Editing a nanobody against a CBS domain protein from Sulfolobaceae

The starting design is a 122-residue nanobody with no well-defined position on its target, a CBS domain containing protein from Sulfolobaceae. None of its residues can therefore be assigned a reliable contact. All structures and effects on binding described here are computed, not measured.

Target sequence: MKLKEIIQSRDPLTINYNYKIKDALELMRKGNTNFPLVVNDKNEIVGIVTQRVITRALGGNANLDTKIADIMIKTVITVSGNEELLDVFILMAKNNVNHLVVTDPKGKAVGVVSLRDVLYAIQRECEVE

Starting nanobody: QVQLVESGGGLVQAGGSLRLSCAASGSSISDYEIGWYRQAPGKQRELVAVISSLGSTEYADSVEGRSTISSDNAKNTVYLQLSSLKPEDTAVYYCNARSEIISYNNPSPDYWGQGTQVTVSS

Co-folded model of the target and the binder:
């Protein structure tokens, strides 16, 4: 099973890194994705913000006016949607990362996947006969 | 950070074969997605083939079935084997290295070689 087969949208949700937590929460509530991409003013990917990241930040010193750039995951690995799920799992384990940005052959982001998503999809594939 | 040098281009008759090489220095090719692109006069640059750092490959429809991209990590080199060459394959062929790691301070570094001319005569 290829990574692109578990991506539902080719236009992942983005938010500018200067936006606030409240803006990210609203975007996640309205969007079809749990892992909005964070972009800079040049529309380049600079991070990932997840509901878990936001929840942990709010449980600490952050508030709804805290900027996304201050809480986001700042190191992002990209991977082709044409990769096999087991190879993607090995890559995530080797690099100790829980999220990847999925790209098409031209380098355009087409989704975000979590380690949990990859493992769940591998488990489902093993259950199909 | 990585420098790319293409070689192996030249003049070849239709139906012939060539092997293009992309030699990398300064960094390991295992840290990059490596692609071959081509540009014919008056045309936009187009993807020919790409190999990821994990070894997965993808080919343009125009060369699928008659091209093979491969890597040799020991020689730090990526190859493009082209066979059954056609006059429409005539172009300058470029090697590209794209980082698969994006960070806040370095969001999308791409590196390009100088290109190698492939000319296919009828």

Residues are numbered sequentially along each chain, without an antibody numbering scheme. Each mutant carries one edit to the nanobody and is compared with the baseline, the best design so far.

Q: Asn106, in the nanobody's CDR3 loop, has no known partner. What does Asn106 to Arg do?

A: It is predicted to impair binding. Arginine offers reach and a positive charge, but the mutant finds no settled position, so no contact explains the loss. The starting design remains the baseline.

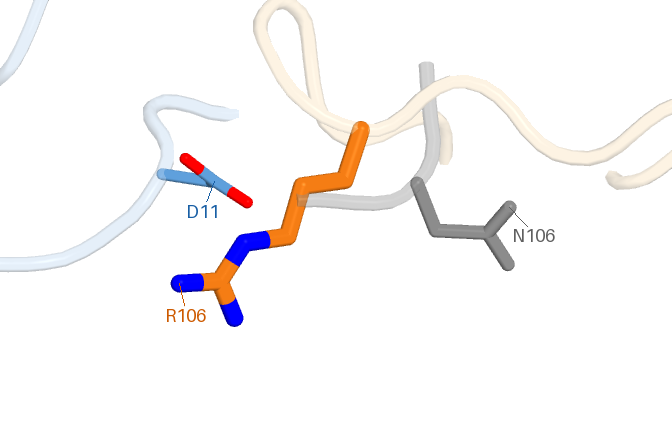
Asn106 to Arg near target Asp11, with the old binder laid onto the new pose; close-ups show the old side chain in gray, the new one in orange and target residues in blue. Throughout, dashed lines are the polar contacts of just the one model drawn; the discussion ignores those that don't recur across predictions.

Q: Leu54 lies in CDR2, also without an assigned contact. How does Leu54 to Phe fare?

A: The result is a predicted loss, and the edit is dropped. With an aromatic ring replacing the branched side chain, the nanobody's placement stays uncertain, as does the cause.

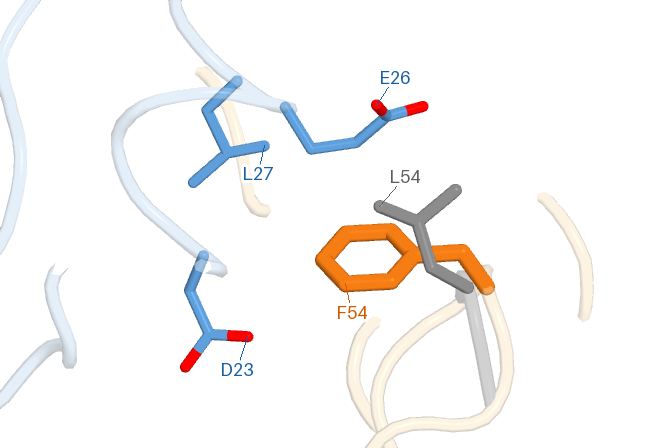
Leu54 to Phe with target Asp23, Glu26 and Leu27, the old binder laid onto the new pose.

Q: What follows from Ser103 to Trp, at a CDR3 position whose partners are unknown?

A: Binding is predicted to suffer, so serine stays. Tryptophan adds much nonpolar surface, which generally pays off only where there is room to bury it. No dependable docking emerges to show such a place.

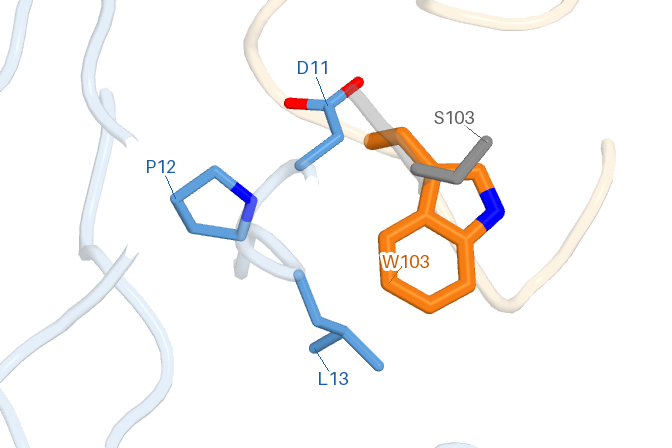
Ser103 to Trp with target Asp11, Pro12 and Leu13, the old binder laid onto the new pose.

Q: Next along CDR3, Tyr104 has no established contacts either. What about Tyr104 to Met?

A: This edit is predicted to impair binding and is set aside. The mutant is still not reliably placed. Methionine lacks tyrosine's flat ring and hydroxyl, and either might matter.

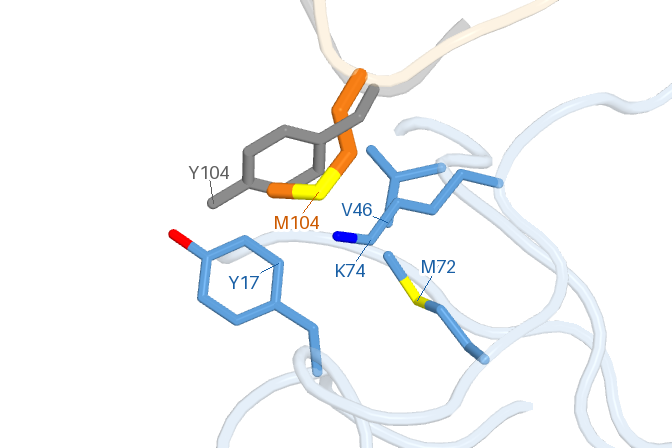
Tyr104 to Met with target Tyr17, Val46, Met72 and Lys74.

Q: Back at the unplaced CDR2 leucine, what is the effect of Leu54 to Asp?

A: A predicted loss leaves the baseline unchanged. Trading a nonpolar side chain for a short acidic one yields no clear binding mode from which to read a reason.

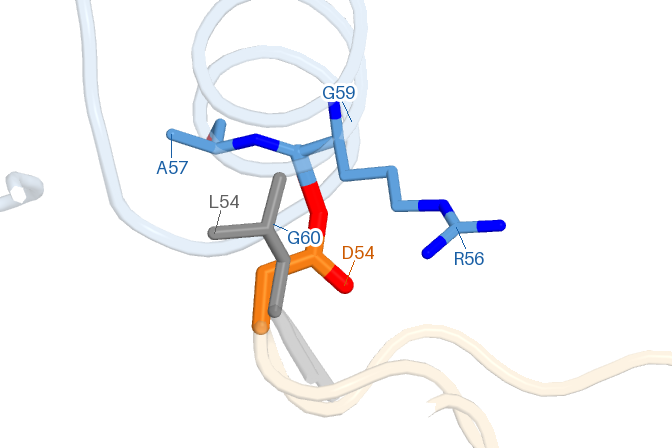
Leu54 to Asp with target Arg56, Ala57, Gly59 and Gly60, the old binder laid onto the new pose.

Q: And Leu54 to Trp, at the same position with no known partner?

A: Predicted binding is about the same, and leucine is retained. The pose remains unresolved. Since phenylalanine fares worse and the larger tryptophan does not, size alone cannot account for these results.

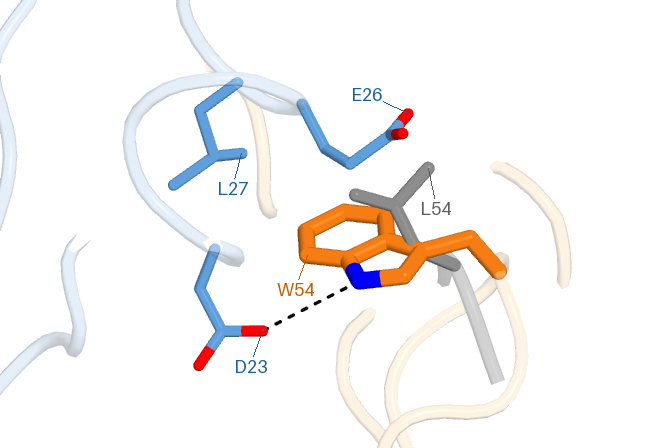
Leu54 to Trp with target Asp23, Glu26 and Leu27, the old binder laid onto the new pose.

Q: Glu58 is another CDR2 residue without a defined contact. What does Glu58 to Asn bring?

A: It brings a predicted loss and is discarded. The side chain becomes shorter and neutral, but with the nanobody still unplaced, the effects of reach and charge cannot be separated.

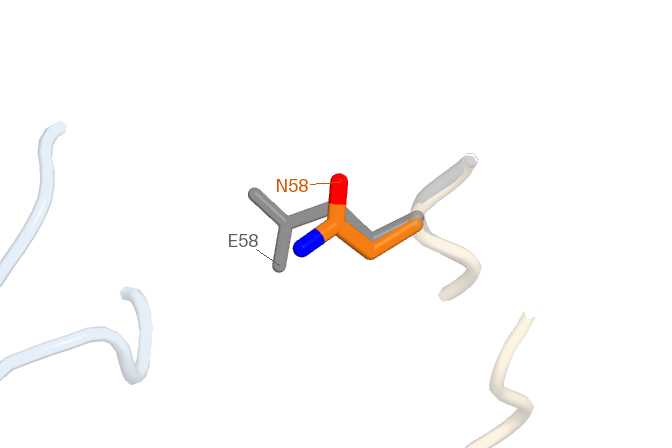
Glu58 to Asn, with no target residue close enough to be drawn.

Q: Arg98, at the start of CDR3, has no identifiable partner. How does Arg98 to Trp compare?

A: The edit is predicted to impair binding, so arginine stays. A rigid ring replaces a flexible, charged hydrogen-bond donor, though no trustworthy complex shows why that hurts.

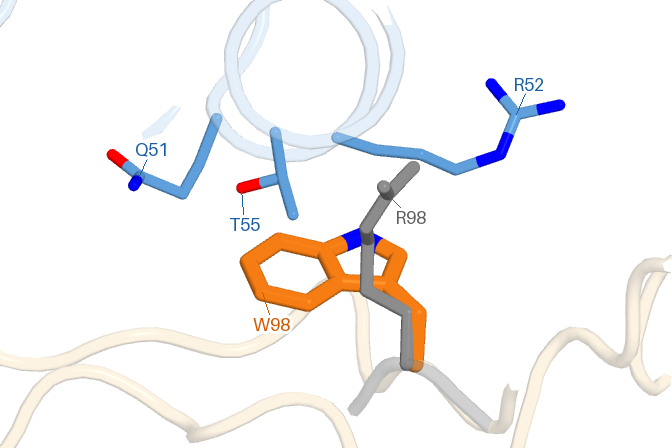
Arg98 to Trp with target Gln51, Arg52 and Thr55, the old binder laid onto the new pose.

Q: Pro107 in CDR3 likewise lacks assigned contacts. What happens with Pro107 to Leu?

A: The outcome is a predicted loss, and proline is kept. Placement is again uncertain. Proline restricts the backbone, so replacing it may loosen the loop.

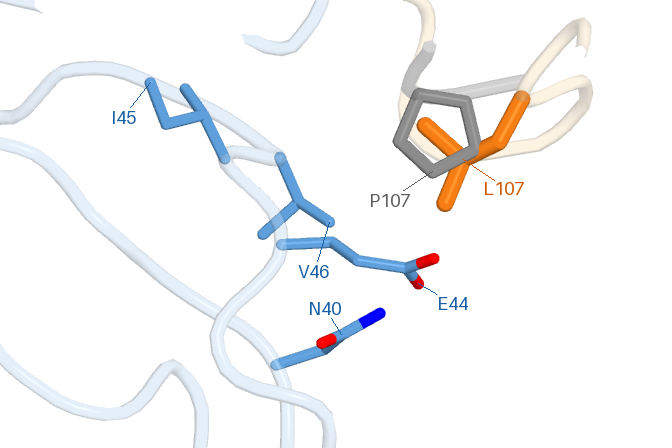
Pro107 to Leu with target Asn40, Glu44, Ile45 and Val46.

Q: Asn105, also in CDR3, has no known contact. What does Asn105 to Asp do?

A: It is predicted to improve binding, and this mutant becomes the baseline. The nanobody now takes a definite position, yet its Asp105 makes no lasting contact with the target. Aspartate is nearly the same shape as asparagine, so the new charge may act indirectly, perhaps on the loop's conformation. The contacts do not explain the gain.

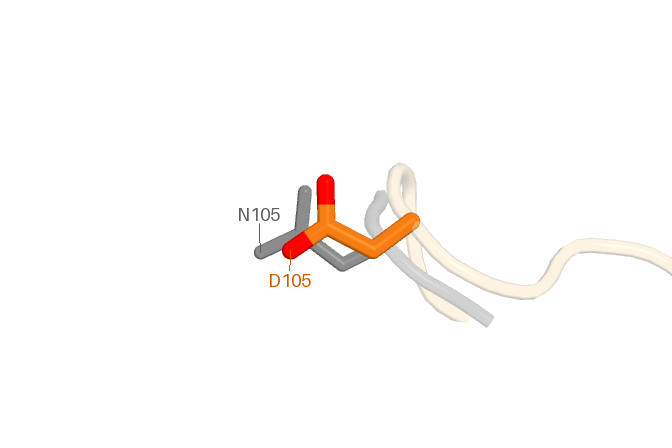
Asn105 to Asp, with no target residue close enough to be drawn.

Q: In this baseline, the nanobody's Ser103 grazes target Val46, Lys74 and Thr75. How does Ser103 to Trp fare here?

A: The predicted loss is large, and the edit is rejected. The nanobody no longer has a defined position. Tryptophan has now fared worse in both backgrounds, which suggests that it is too bulky for this part of the loop to lie against the target.

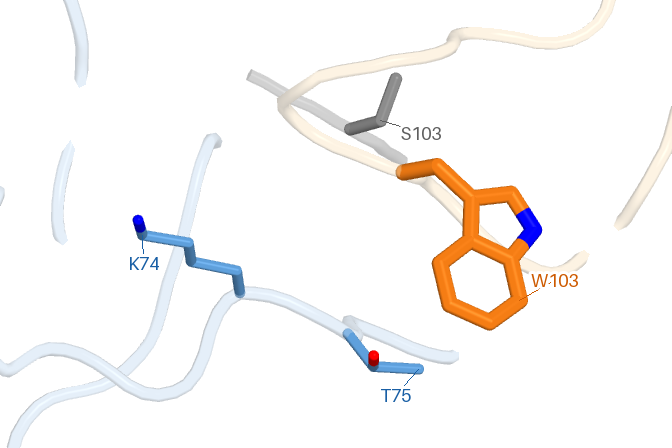
Ser103 to Trp with target Lys74 and Thr75.

Q: Ile102 in CDR3 rests against target Ile45, Val76 and Thr78, and its backbone hydrogen-bonds to that of Val76. What about Ile102 to Val?

A: Binding is predicted to weaken, so isoleucine stays. The mutant cannot be placed reliably. Valine could make the same backbone bond but has one carbon fewer, so the fuller nonpolar packing of isoleucine probably helps hold the loop against the target's strand.

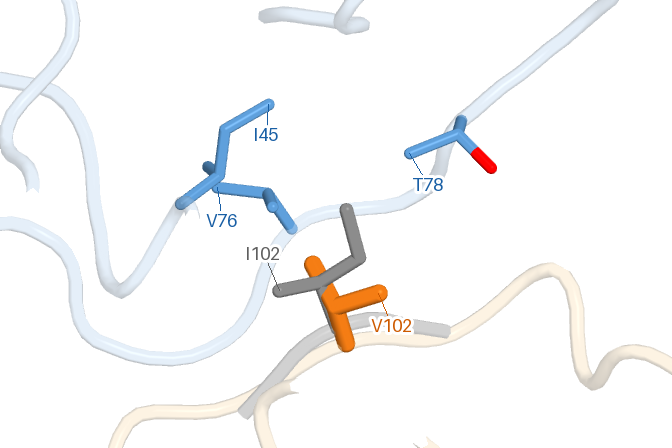
Ile102 to Val with target Ile45, Val76 and Thr78.

Q: Returning to the CDR3 serine that brushes target Val46, Lys74 and Thr75, what does Ser103 to Thr give?

A: It gives a predicted gain and joins Asp105 in the baseline. Thr103 only lightly touches target Lys74 and Thr75, so extra contact is an unlikely cause. Threonine is still small and favors an extended backbone, which may help the loop run alongside the target's strand without tryptophan's bulk.

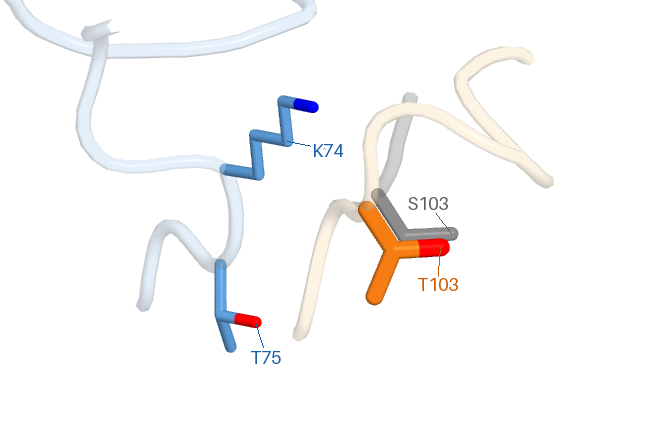
Ser103 to Thr with target Lys74 and Thr75.

Q: Leu54 in CDR2 now lies against target Glu83. What is the effect of Leu54 to Ile?

A: It is predicted to impair binding greatly, and leucine remains. The defined pose is lost. Isoleucine has the same volume but branches closer to the backbone, which might disturb the CDR2 turn. That fits a position where size alone predicts little, but the contacts do not settle the matter.

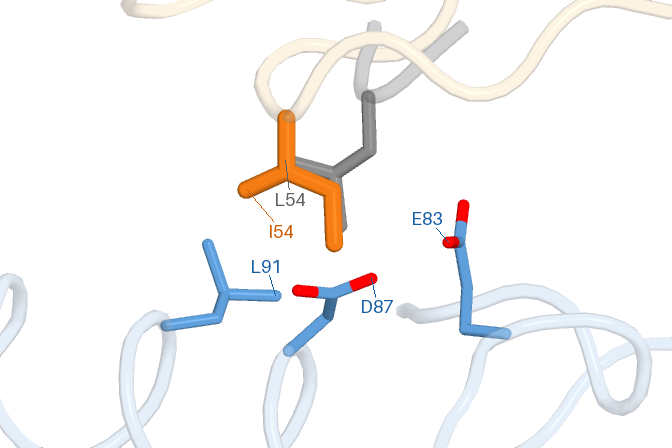
Leu54 to Ile with target Glu83, Asp87 and Leu91.

Q: Val50 in CDR2 sits against the target's Pro105. How does Val50 to Ile turn out?

A: A large predicted loss rules it out. Ile50 still meets target Pro105, and the nanobody's Leu54 gains contact with target Leu91. However, framework Leu47 loses its contact with Pro105, while the nanobody's Arg98 loses both a hydrogen bond to the backbone of target Lys106 and its packing against target Gly107. The extra carbon likely pushes this target loop out of a snug seat.

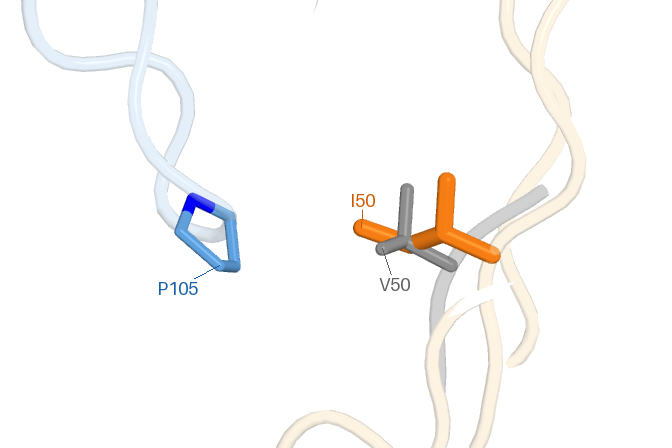
Val50 to Ile with target Pro105.

Q: Glu33 in CDR1 makes only glancing contact with target Ser80 and Pro105. What does Glu33 to Thr do?

A: The edit is predicted to improve binding and is carried forward with Thr103 and Asp105. Thr33 has no persistent contact with the target. The benefit may come from removing a long, charged side chain that makes no strong interaction, near a surface that already carries the acidic Glu83 and Asp104.

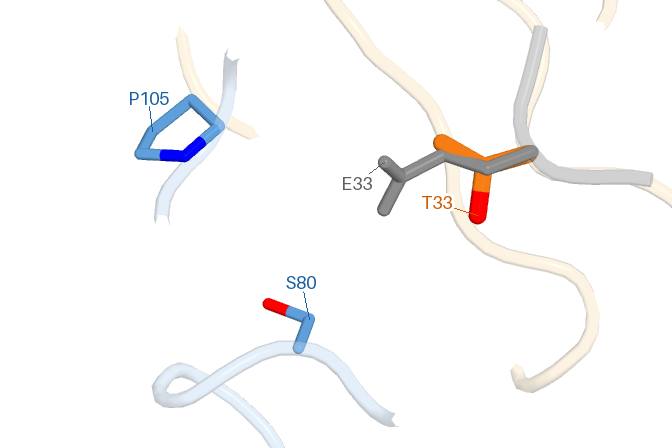
Glu33 to Thr with target Ser80 and Pro105.

Q: The nanobody's Val50 still rests on target Pro105. What about Val50 to Pro?

A: Predicted binding is essentially unchanged, and valine is kept. Pro50 maintains the contact with target Pro105. Proline and valine each have three side-chain carbons, whereas isoleucine has four, which supports the inference that this spot suits a compact nonpolar residue.

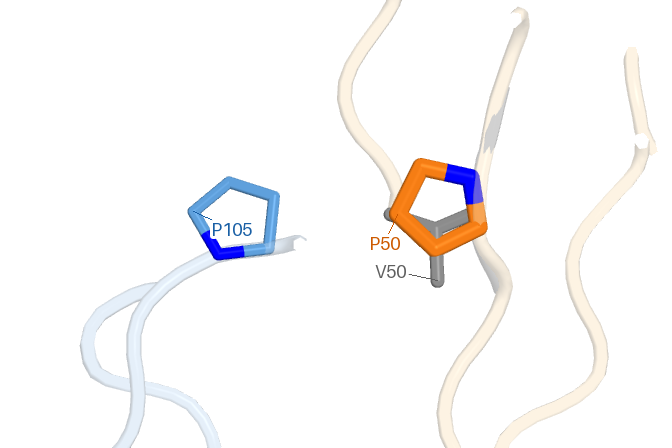
Val50 to Pro with target Pro105.

The best design overall combines Glu33 to Thr, Ser103 to Thr and Asn105 to Asp. It shows a large predicted gain over the start, and its interface is modelled with confidence.

Final nanobody: QVQLVESGGGLVQAGGSLRLSCAASGSSISDYTIGWYRQAPGKQRELVAVISSLGSTEYADSVEGRSTISSDNAKNTVYLQLSSLKPEDTAVYYCNARSEIITYDNPSPDYWGQGTQVTVSS

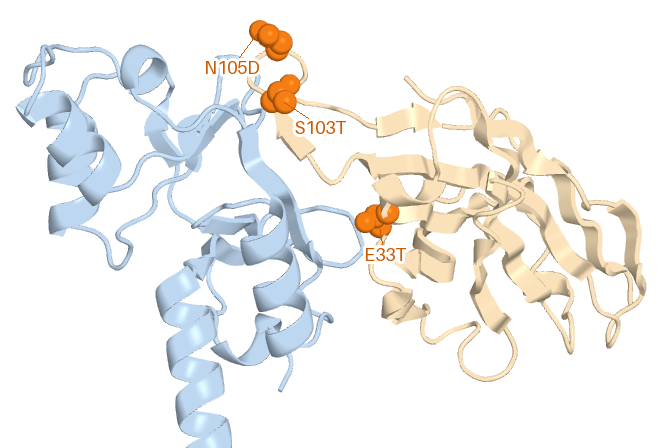
The whole final complex, with the target in pale blue, the binder in pale orange and the side chains that differ from the start as orange spheres.

The predictions favor a binder whose CDR3 pairs with the target's backbone. The nanobody's Glu100, Ile102 and Tyr104 form backbone hydrogen bonds with target Thr78, Val76 and Lys74, respectively. Side chains reinforce this pairing: Ile102, preferred over valine, packs against target Ile45 and Thr78, and aromatic Tyr104 meets target Tyr17, Val46, Met72 and Lys74. Further along the loop, Pro107 lies against target Glu44 and Val46, and Ser108 hydrogen-bonds to that glutamate.

A second anchor is the target's Pro105, surrounded by the nanobody's Leu47, Val50 and Glu58, with Arg98 against target Gly107. Binder position 50 appears to need a compact nonpolar side chain, valine or proline. Nearby, the target offers polar partners: its Glu83 hydrogen-bonds with the binder's Ser52 and Ser56 and supports Leu54, while its Asn82 hydrogen-bonds with the binder's Glu58. Several of these binder residues are never edited, so their roles rest on the modelled contacts alone.

Around these anchors, the predictions favor threonine at binder positions 33 and 103 and aspartate at 105, although these residues make little or no contact themselves. They argue most strongly against tryptophan at 103 and isoleucine at 50 or 54. On this target, the favored design keeps the CDR3 strand pairing intact and avoids crowding the loop around the target's Pro105.